# Binding a YCII-related domain-containing protein

This site on a YCII-related domain-containing protein from leotiomyceta poses a problem of mixed chemistry. Charged, polar, aromatic and small aliphatic groups lie side by side on a helical surface flanked by loops, and a binder must cover the nonpolar parts without stranding the polar ones.

Target sequence: MTRRNMATASPKKEWFCILPDKPNVLELRSKAKQGHYEGVGPLVAAGKLVAGGAMFESHPVEGEPALFKGSMIVYTGENVEEVRRIINNDTYAKSGVWDLEKAQIIPYVSAVREPMA

Starting minibinder, 65 residues: GKKMSESEIHRLMAILVRAMRHAGDPAVREEAAELFPELVPLIDSEDREELEDIIRRIDAVGAKL

Backbone model:
């Protein structure tokens, strides 16, 4: 019964993914950024990516370098193997931005999901 | 030329994602889906005319939501 799933009416399973960056990858992340975002659009269109963003050591300030910690992404998938394939296909995974040994793929049920203003 | 900030990139992407997933009008959903791949190569652009054009077009999609 899915009536208590406040994030979606869909039966799709959601996976809360914490994807830490490797140390010292700022330049590599910048070079890989277009490929990463190129992959995002199709995943969103297919309903396979439902939330995501960058994590930081502190909130970015205009004119200062952004101190990334990694990415947080909520994917959908029937099982963890499907989600891991999506992660492994991402440009940040293939180029070595993400520290995949520290990645966490956590079964997830959203209670609150508000669009940006 | 000045590139878009991370904040501006995320703002524009949030508009397009919201439109692609939640716009009631299928024409708006399709417009957003076409704009997303147009935005991606421009995230590192310093061409102000290109940036102003894509920002205006994405903001116009947002106004239809």
């Amino acid at each position: 019964m899915t009536r208590r799933n406040m994030a979606t009416a869909s039966p799709k399973k959601e996976w809360f993914c914490i994807l830490p960056d490797k140390p010292n990858v700022l330049e590599l992340r910048s070079k890989a950024k277009q490929g990463h975002y190129e992959g995002v659009g199709p995943l969103v269109a297919a309903g396979k990516l439902v939330a995501g963003g960058a994590m930081f050591e502190s909130h970015p300030v205009e004119g200062e370098p952004a101190l990334f910690k990694g990415s947080m992404i909520v994917y959908t998938g029937e099982n963890v193997e499907e989600v891991r394939r999506i992660i492994n296909n991402d440009t940040y995974a293939k180029s070595g931005v993400w520290d995949l040994e520290k990645a966490q793929i956590i079964p997830y049920v959203s209670a609150v999901r508000e669009p940006m203003a | 030329g000045k590139k878009m900030s991370e904040s501006e990139i995320h703002r524009l992407m949030a508009i397009l994602v919201r439109a692609m997933r939640h716009a009631g009008d299928p024409a708006v959903r399709e417009e957003a889906a076409e704009l997303f791949p147009e935005l991606v190569p421009l995230i590192d652009s310093e061409d102000r005319e290109e940036l102003e054009d894509i920002i205006r077009r994405i903001d116009a999609v947002g106004a239809k939501l």

Structures and binding outcomes alike were predicted from modeled interfaces, not measured. Each variant was built on and compared with the template, the best design up to that point.

## Arg21Asn

Arg21Asn left predicted binding about the same, and the template stood. In binder helix 1, arginine had rested against target Val44, whereas the shorter asparagine only grazed target Arg3, Arg4 and Val44. The positive charge appeared dispensable.

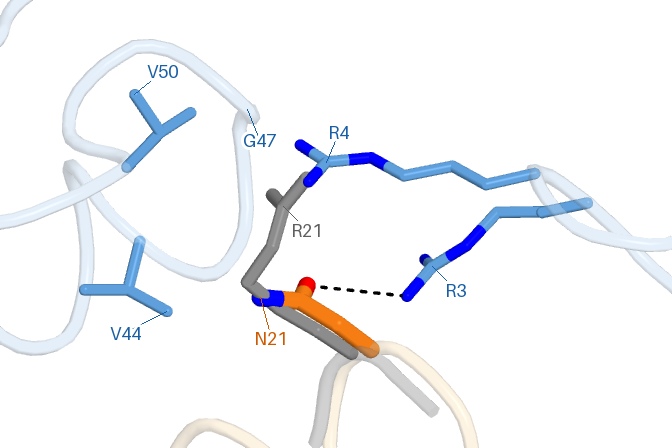
Arg21Asn, with the old side chain in gray, the new one in orange, and target residues including Arg3, Arg4 and Val44 in blue. The close-ups each come from a single predicted structure, whose polar contacts are dashed; only those that persist from model to model count as bonds in the text.

## Met13Phe

Met13Phe was predicted to strengthen binding and became the template. Both helix 1 side chains lay against target Tyr37, but a rigid ring probably matched that aromatic surface better than a flexible thioether. The gain came although binder Asp44 lost its salt bridge to target Lys33.

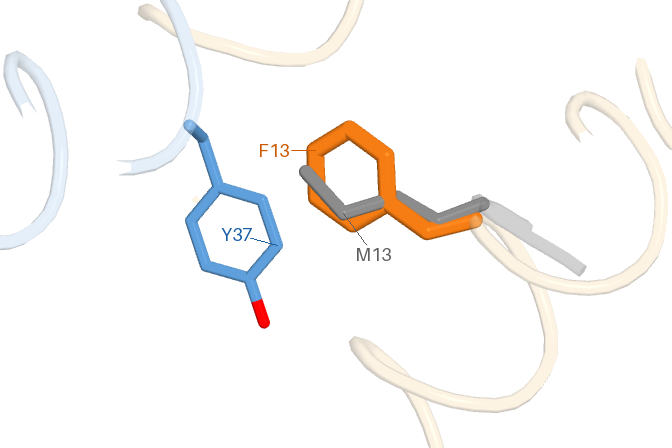
Met13Phe beside target Tyr37.

## Phe36Gln

Phe36Gln was a predicted loss and was dropped. On helix 2, phenylalanine had covered target Val40 and Gly41. Glutamine kept the Gly41 contact and hydrogen-bonded to the target backbone at Tyr37, which apparently did not repay the lost nonpolar cover. Elsewhere, binder His10 reached target Gly53 and Ala54, while binder Asp44 lost a hydrogen bond to target Gln34.

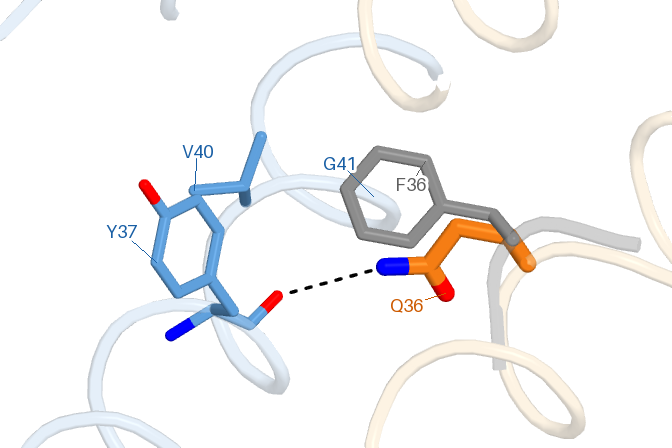
Phe36Gln with target Tyr37, Val40 and Gly41.

## Arg18Phe

Arg18Phe was predicted to weaken binding greatly, so arginine stayed. It had reached from helix 1 to Pro115 in a target loop, and the variant could not be placed reliably. A stiff ring may fit there less well than a flexible chain with a polar tip.

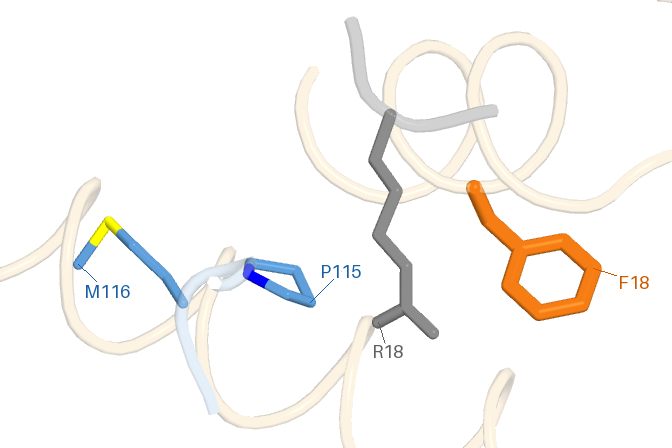
Arg18Phe laid onto the template's pose, near target Pro115 and Met116.

## Phe13Ala

Phe13Ala was far inferior by the score and was discarded. Without the ring that had met target Tyr37, no dependable binding arrangement emerged. A methyl group was probably too small to fill the space.

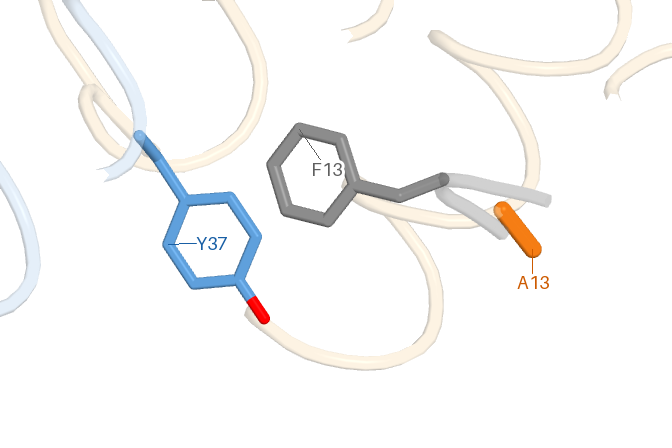
Phe13Ala overlaid on the template's pose beside target Tyr37.

## His10Met

His10Met brought a large predicted loss and was not kept. This helix 1 histidine had hydrogen-bonded to target Tyr37, a role that methionine fills poorly. That may explain the result, although the variant's placement was too uncertain to tell.

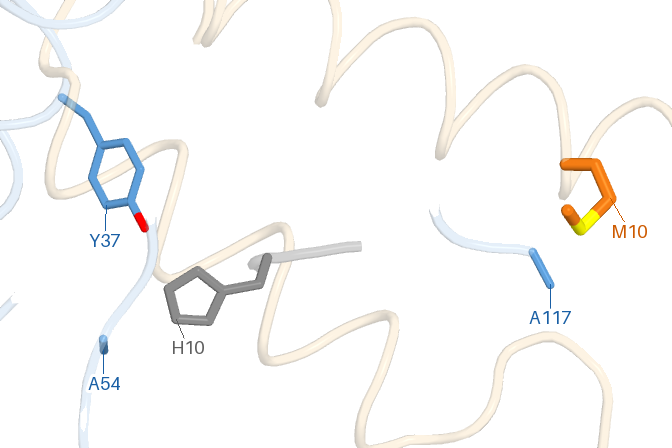
His10Met superimposed on the template's pose, with target Tyr37, Ala54 and Ala117.

## Glu6Leu

Glu6Leu was predicted to impair binding and was rejected. Early in helix 1, glutamate had formed a salt bridge with target Lys33 and touched target Phe68; uncharged leucine found no lasting partner. Binder Asp44 took over the bridge, but binder Ile9 and His10 lost hold of target Tyr37, and binder Ile43 of target Gln34. The glutamate may therefore have helped align the interface.

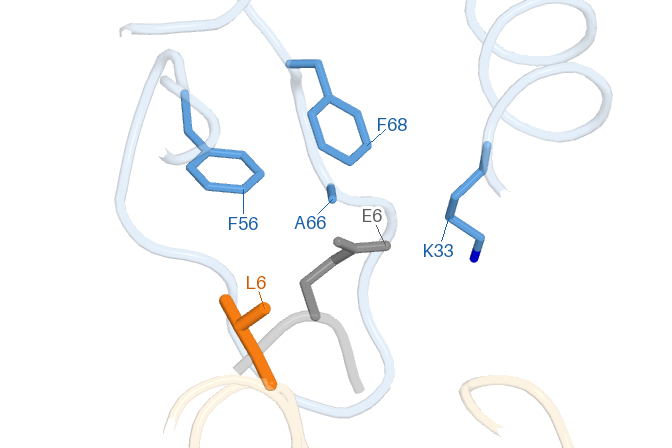
Glu6Leu near target Lys33 and Phe68.

## Ile55Thr

Ile55Thr was a predicted gain and was carried forward. Neither residue at this helix 3 position touched the target consistently, so the contacts did not explain the improvement.

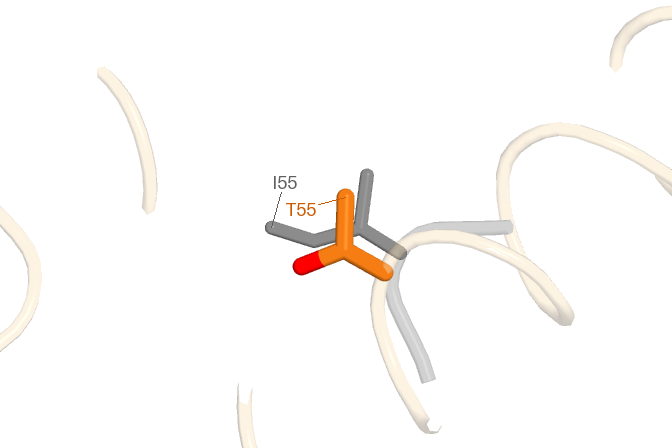
Ile55Thr, with no target residue close enough to draw.

## Asp44Thr

With Asp44Thr, the binder was predicted to bind much more weakly, and the template was retained. The helix 2 aspartate had hydrogen-bonded to target Gln34, while the variant had no well-defined placement. Threonine removes the charge and branches near the backbone, either of which might have mattered.

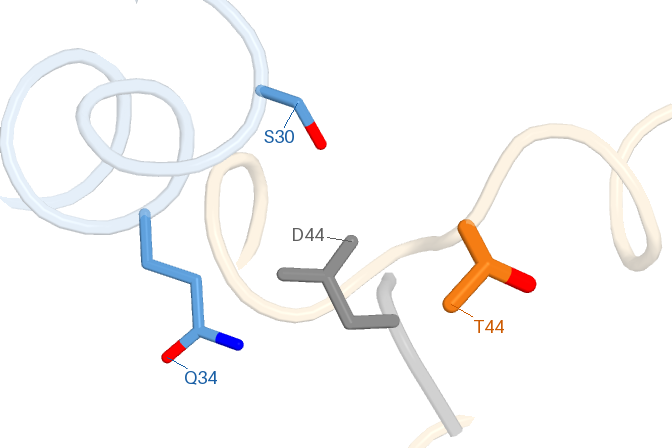
Asp44Thr laid onto the template's pose, near target Ser30 and Gln34.

## Arg21Ala

Arg21Ala was inferior by the score and was set aside. Alanine only brushed target Val44, where arginine had made fuller contact. Since asparagine had been tolerated with similarly little contact, the loss at Val44 was at most a partial explanation.

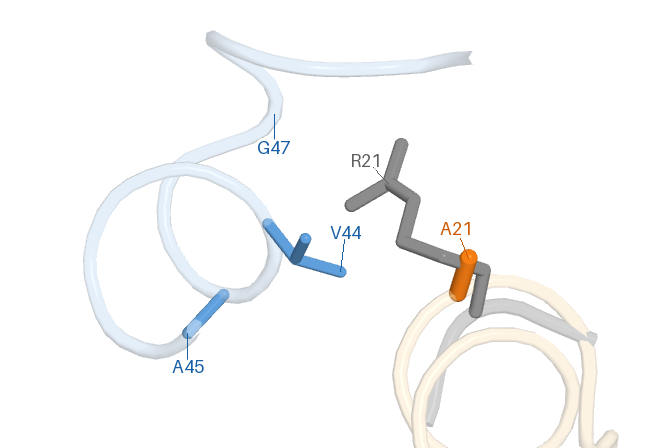
Arg21Ala with target Val44, Ala45 and Gly47.

## Pro41Ser

Pro41Ser was predicted to weaken binding, and proline remained. Both helix 2 residues hydrogen-bonded through their backbone to target Gln34. That glutamine gained a bond to the backbone of binder Val40 but lost the one to binder Asp44. Proline's rigidity may have held a more favorable local geometry.

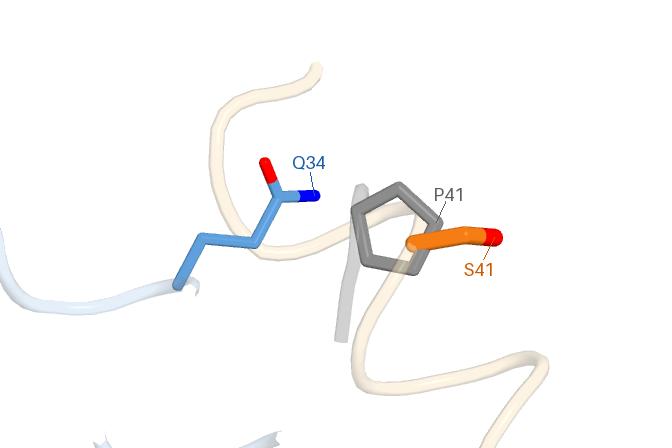
Pro41Ser beside target Gln34.

## Asp44Pro

Asp44Pro was predicted to impair binding severely and was discarded. It removed the carboxylate that had bonded to target Gln34, and no trustworthy complex was obtained. Proline, lacking a backbone amide hydrogen, may also have disturbed helix 2.

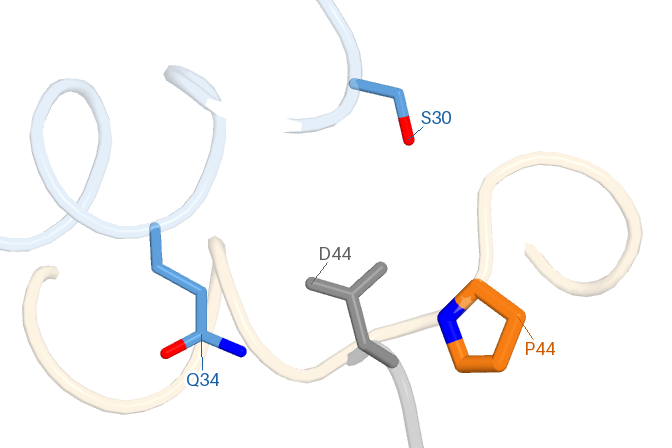
Asp44Pro overlaid on the template's pose, with target Ser30 and Gln34.

## Phe36Trp

Phe36Trp was predicted to improve binding and entered the template. Tryptophan still covered target Val40 and Gly41 and added a hydrogen bond to the backbone of target Tyr37. Its indole seemed to unite what phenylalanine and glutamine had offered separately. Binder Arg21 also came near the like charge of target Lys12.

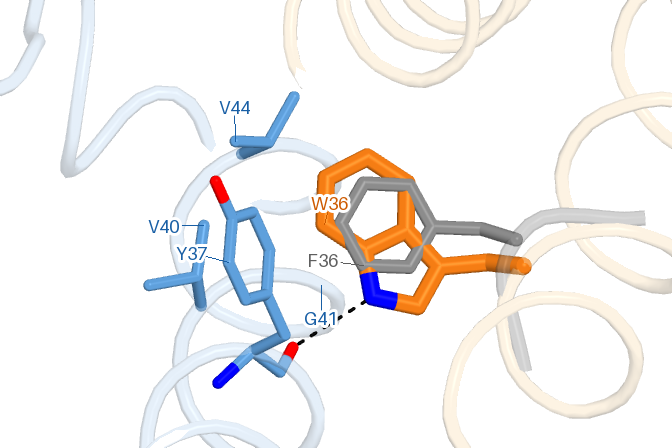
Phe36Trp among target Tyr37, Val40, Gly41 and Val44.

## Ser7Leu + Val17Ala

Ser7Leu + Val17Ala gave a large predicted gain and became the template. In helix 1, leucine reached target Pro60, where serine had lacked a steady partner, while alanine gave up most of valine's contact with target Val44. Binder Arg21 also settled against target Ala45. Added nonpolar contact or a closer fit could have contributed, but neither edit was tested alone.

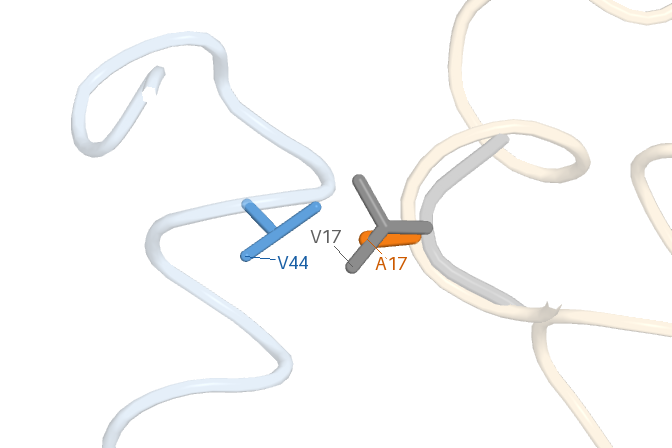
The Val17Ala edit beside target Val44.

## Arg21Leu

Arg21Leu was roughly level by the score, so arginine stayed. Arginine had touched target Val44 and Ala45 and bonded to the latter's backbone, but lay near target Lys12. Leucine met target Val44 and Val50, and binder Ile43 gained contact with target Tyr37. Relief of repulsion may have balanced the lost hydrogen bond.

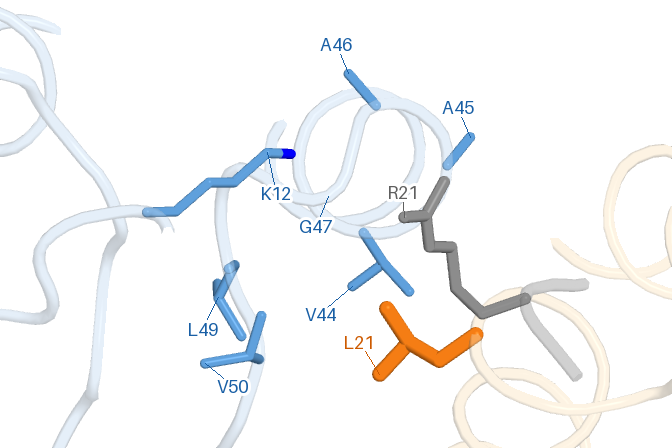
Arg21Leu among target Lys12, Val44, Ala45 and Val50.

## Phe13Tyr + Met20Arg

Phe13Tyr + Met20Arg was predicted to bind more weakly and was dropped. Tyrosine still met target Tyr37, while position 20, also in helix 1, traded target Val44 for Ala45. Binder Trp36 reached target Val44, binder Ile43 exchanged target Gln34 for Tyr37, and binder Arg21 was no longer near target Lys12. Added polarity at either edited position may have been costly, but the effects could not be separated.

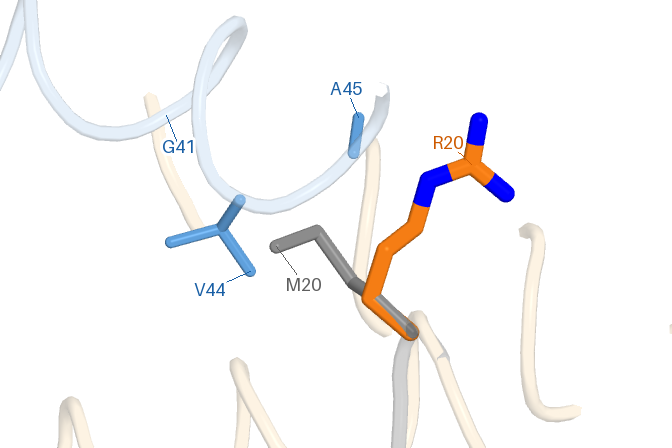
The Met20Arg edit with target Gly41, Val44 and Ala45.

## Phe13Met

Phe13Met was a predicted loss, and phenylalanine was kept. Methionine maintained contact with target Tyr37, and binder Ile43 joined it there. As in the opposite exchange, the ring's shape seemed to matter more than contact alone.

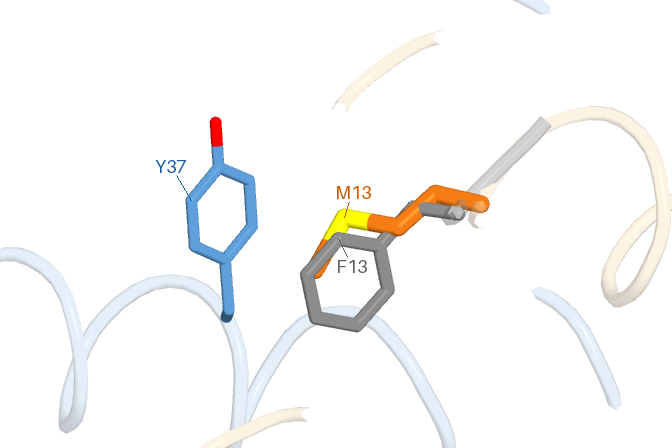
Phe13Met beside target Tyr37.

## The resulting design and what the site asks for

The best design carried Ser7Leu + Met13Phe + Val17Ala + Phe36Trp + Ile55Thr. It was far superior to the start by the score, and its interface was modeled with confidence.

Final sequence: GKKMSELEIHRLFAILARAMRHAGDPAVREEAAELWPELVPLIDSEDREELEDITRRIDAVGAKL

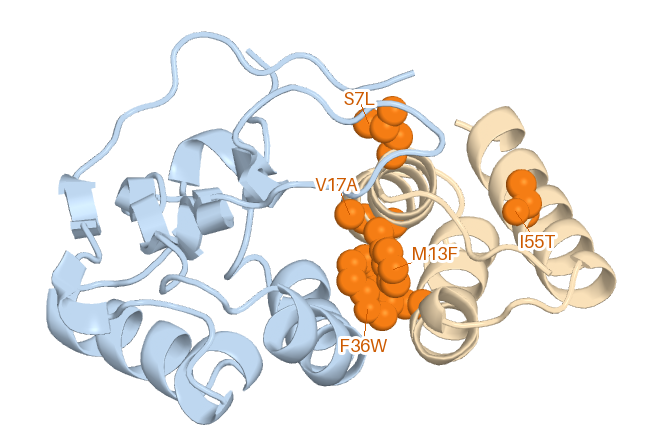
The final complex, with the target in pale blue, the binder in pale orange and side chains that differ from the start as orange spheres.

The predictions favor an interface built around target Tyr37, with binder Phe13 and Ile9 against that residue and binder Trp36 bonding to its backbone while covering target Val40 and Gly41. They also favor two acidic anchors, binder Glu6 for target Lys33 and binder Asp44 for target Gln34, with binder Val40, Pro41 and Ile43 retained nearby. Binder His10 is preferred to methionine, although its hydrogen bond was not among the final contacts.

Toward the loops, the favored choices are binder Arg18, against target Pro115 and the Met116 backbone, and binder Leu7, against target Pro60, supported only in combination with binder Ala17. Binder Met20 covers target Val44, while neighboring binder position 21 tolerates arginine, asparagine or leucine better than alanine. Binder Thr55 is favored for reasons the contacts leave open.

The predictions argue against removing the ring at binder position 13 or 36, placing the tested nonpolar residues at 6, 10 or 18, using serine at 41 or threonine or proline at 44, and combining Tyr13 with Arg20.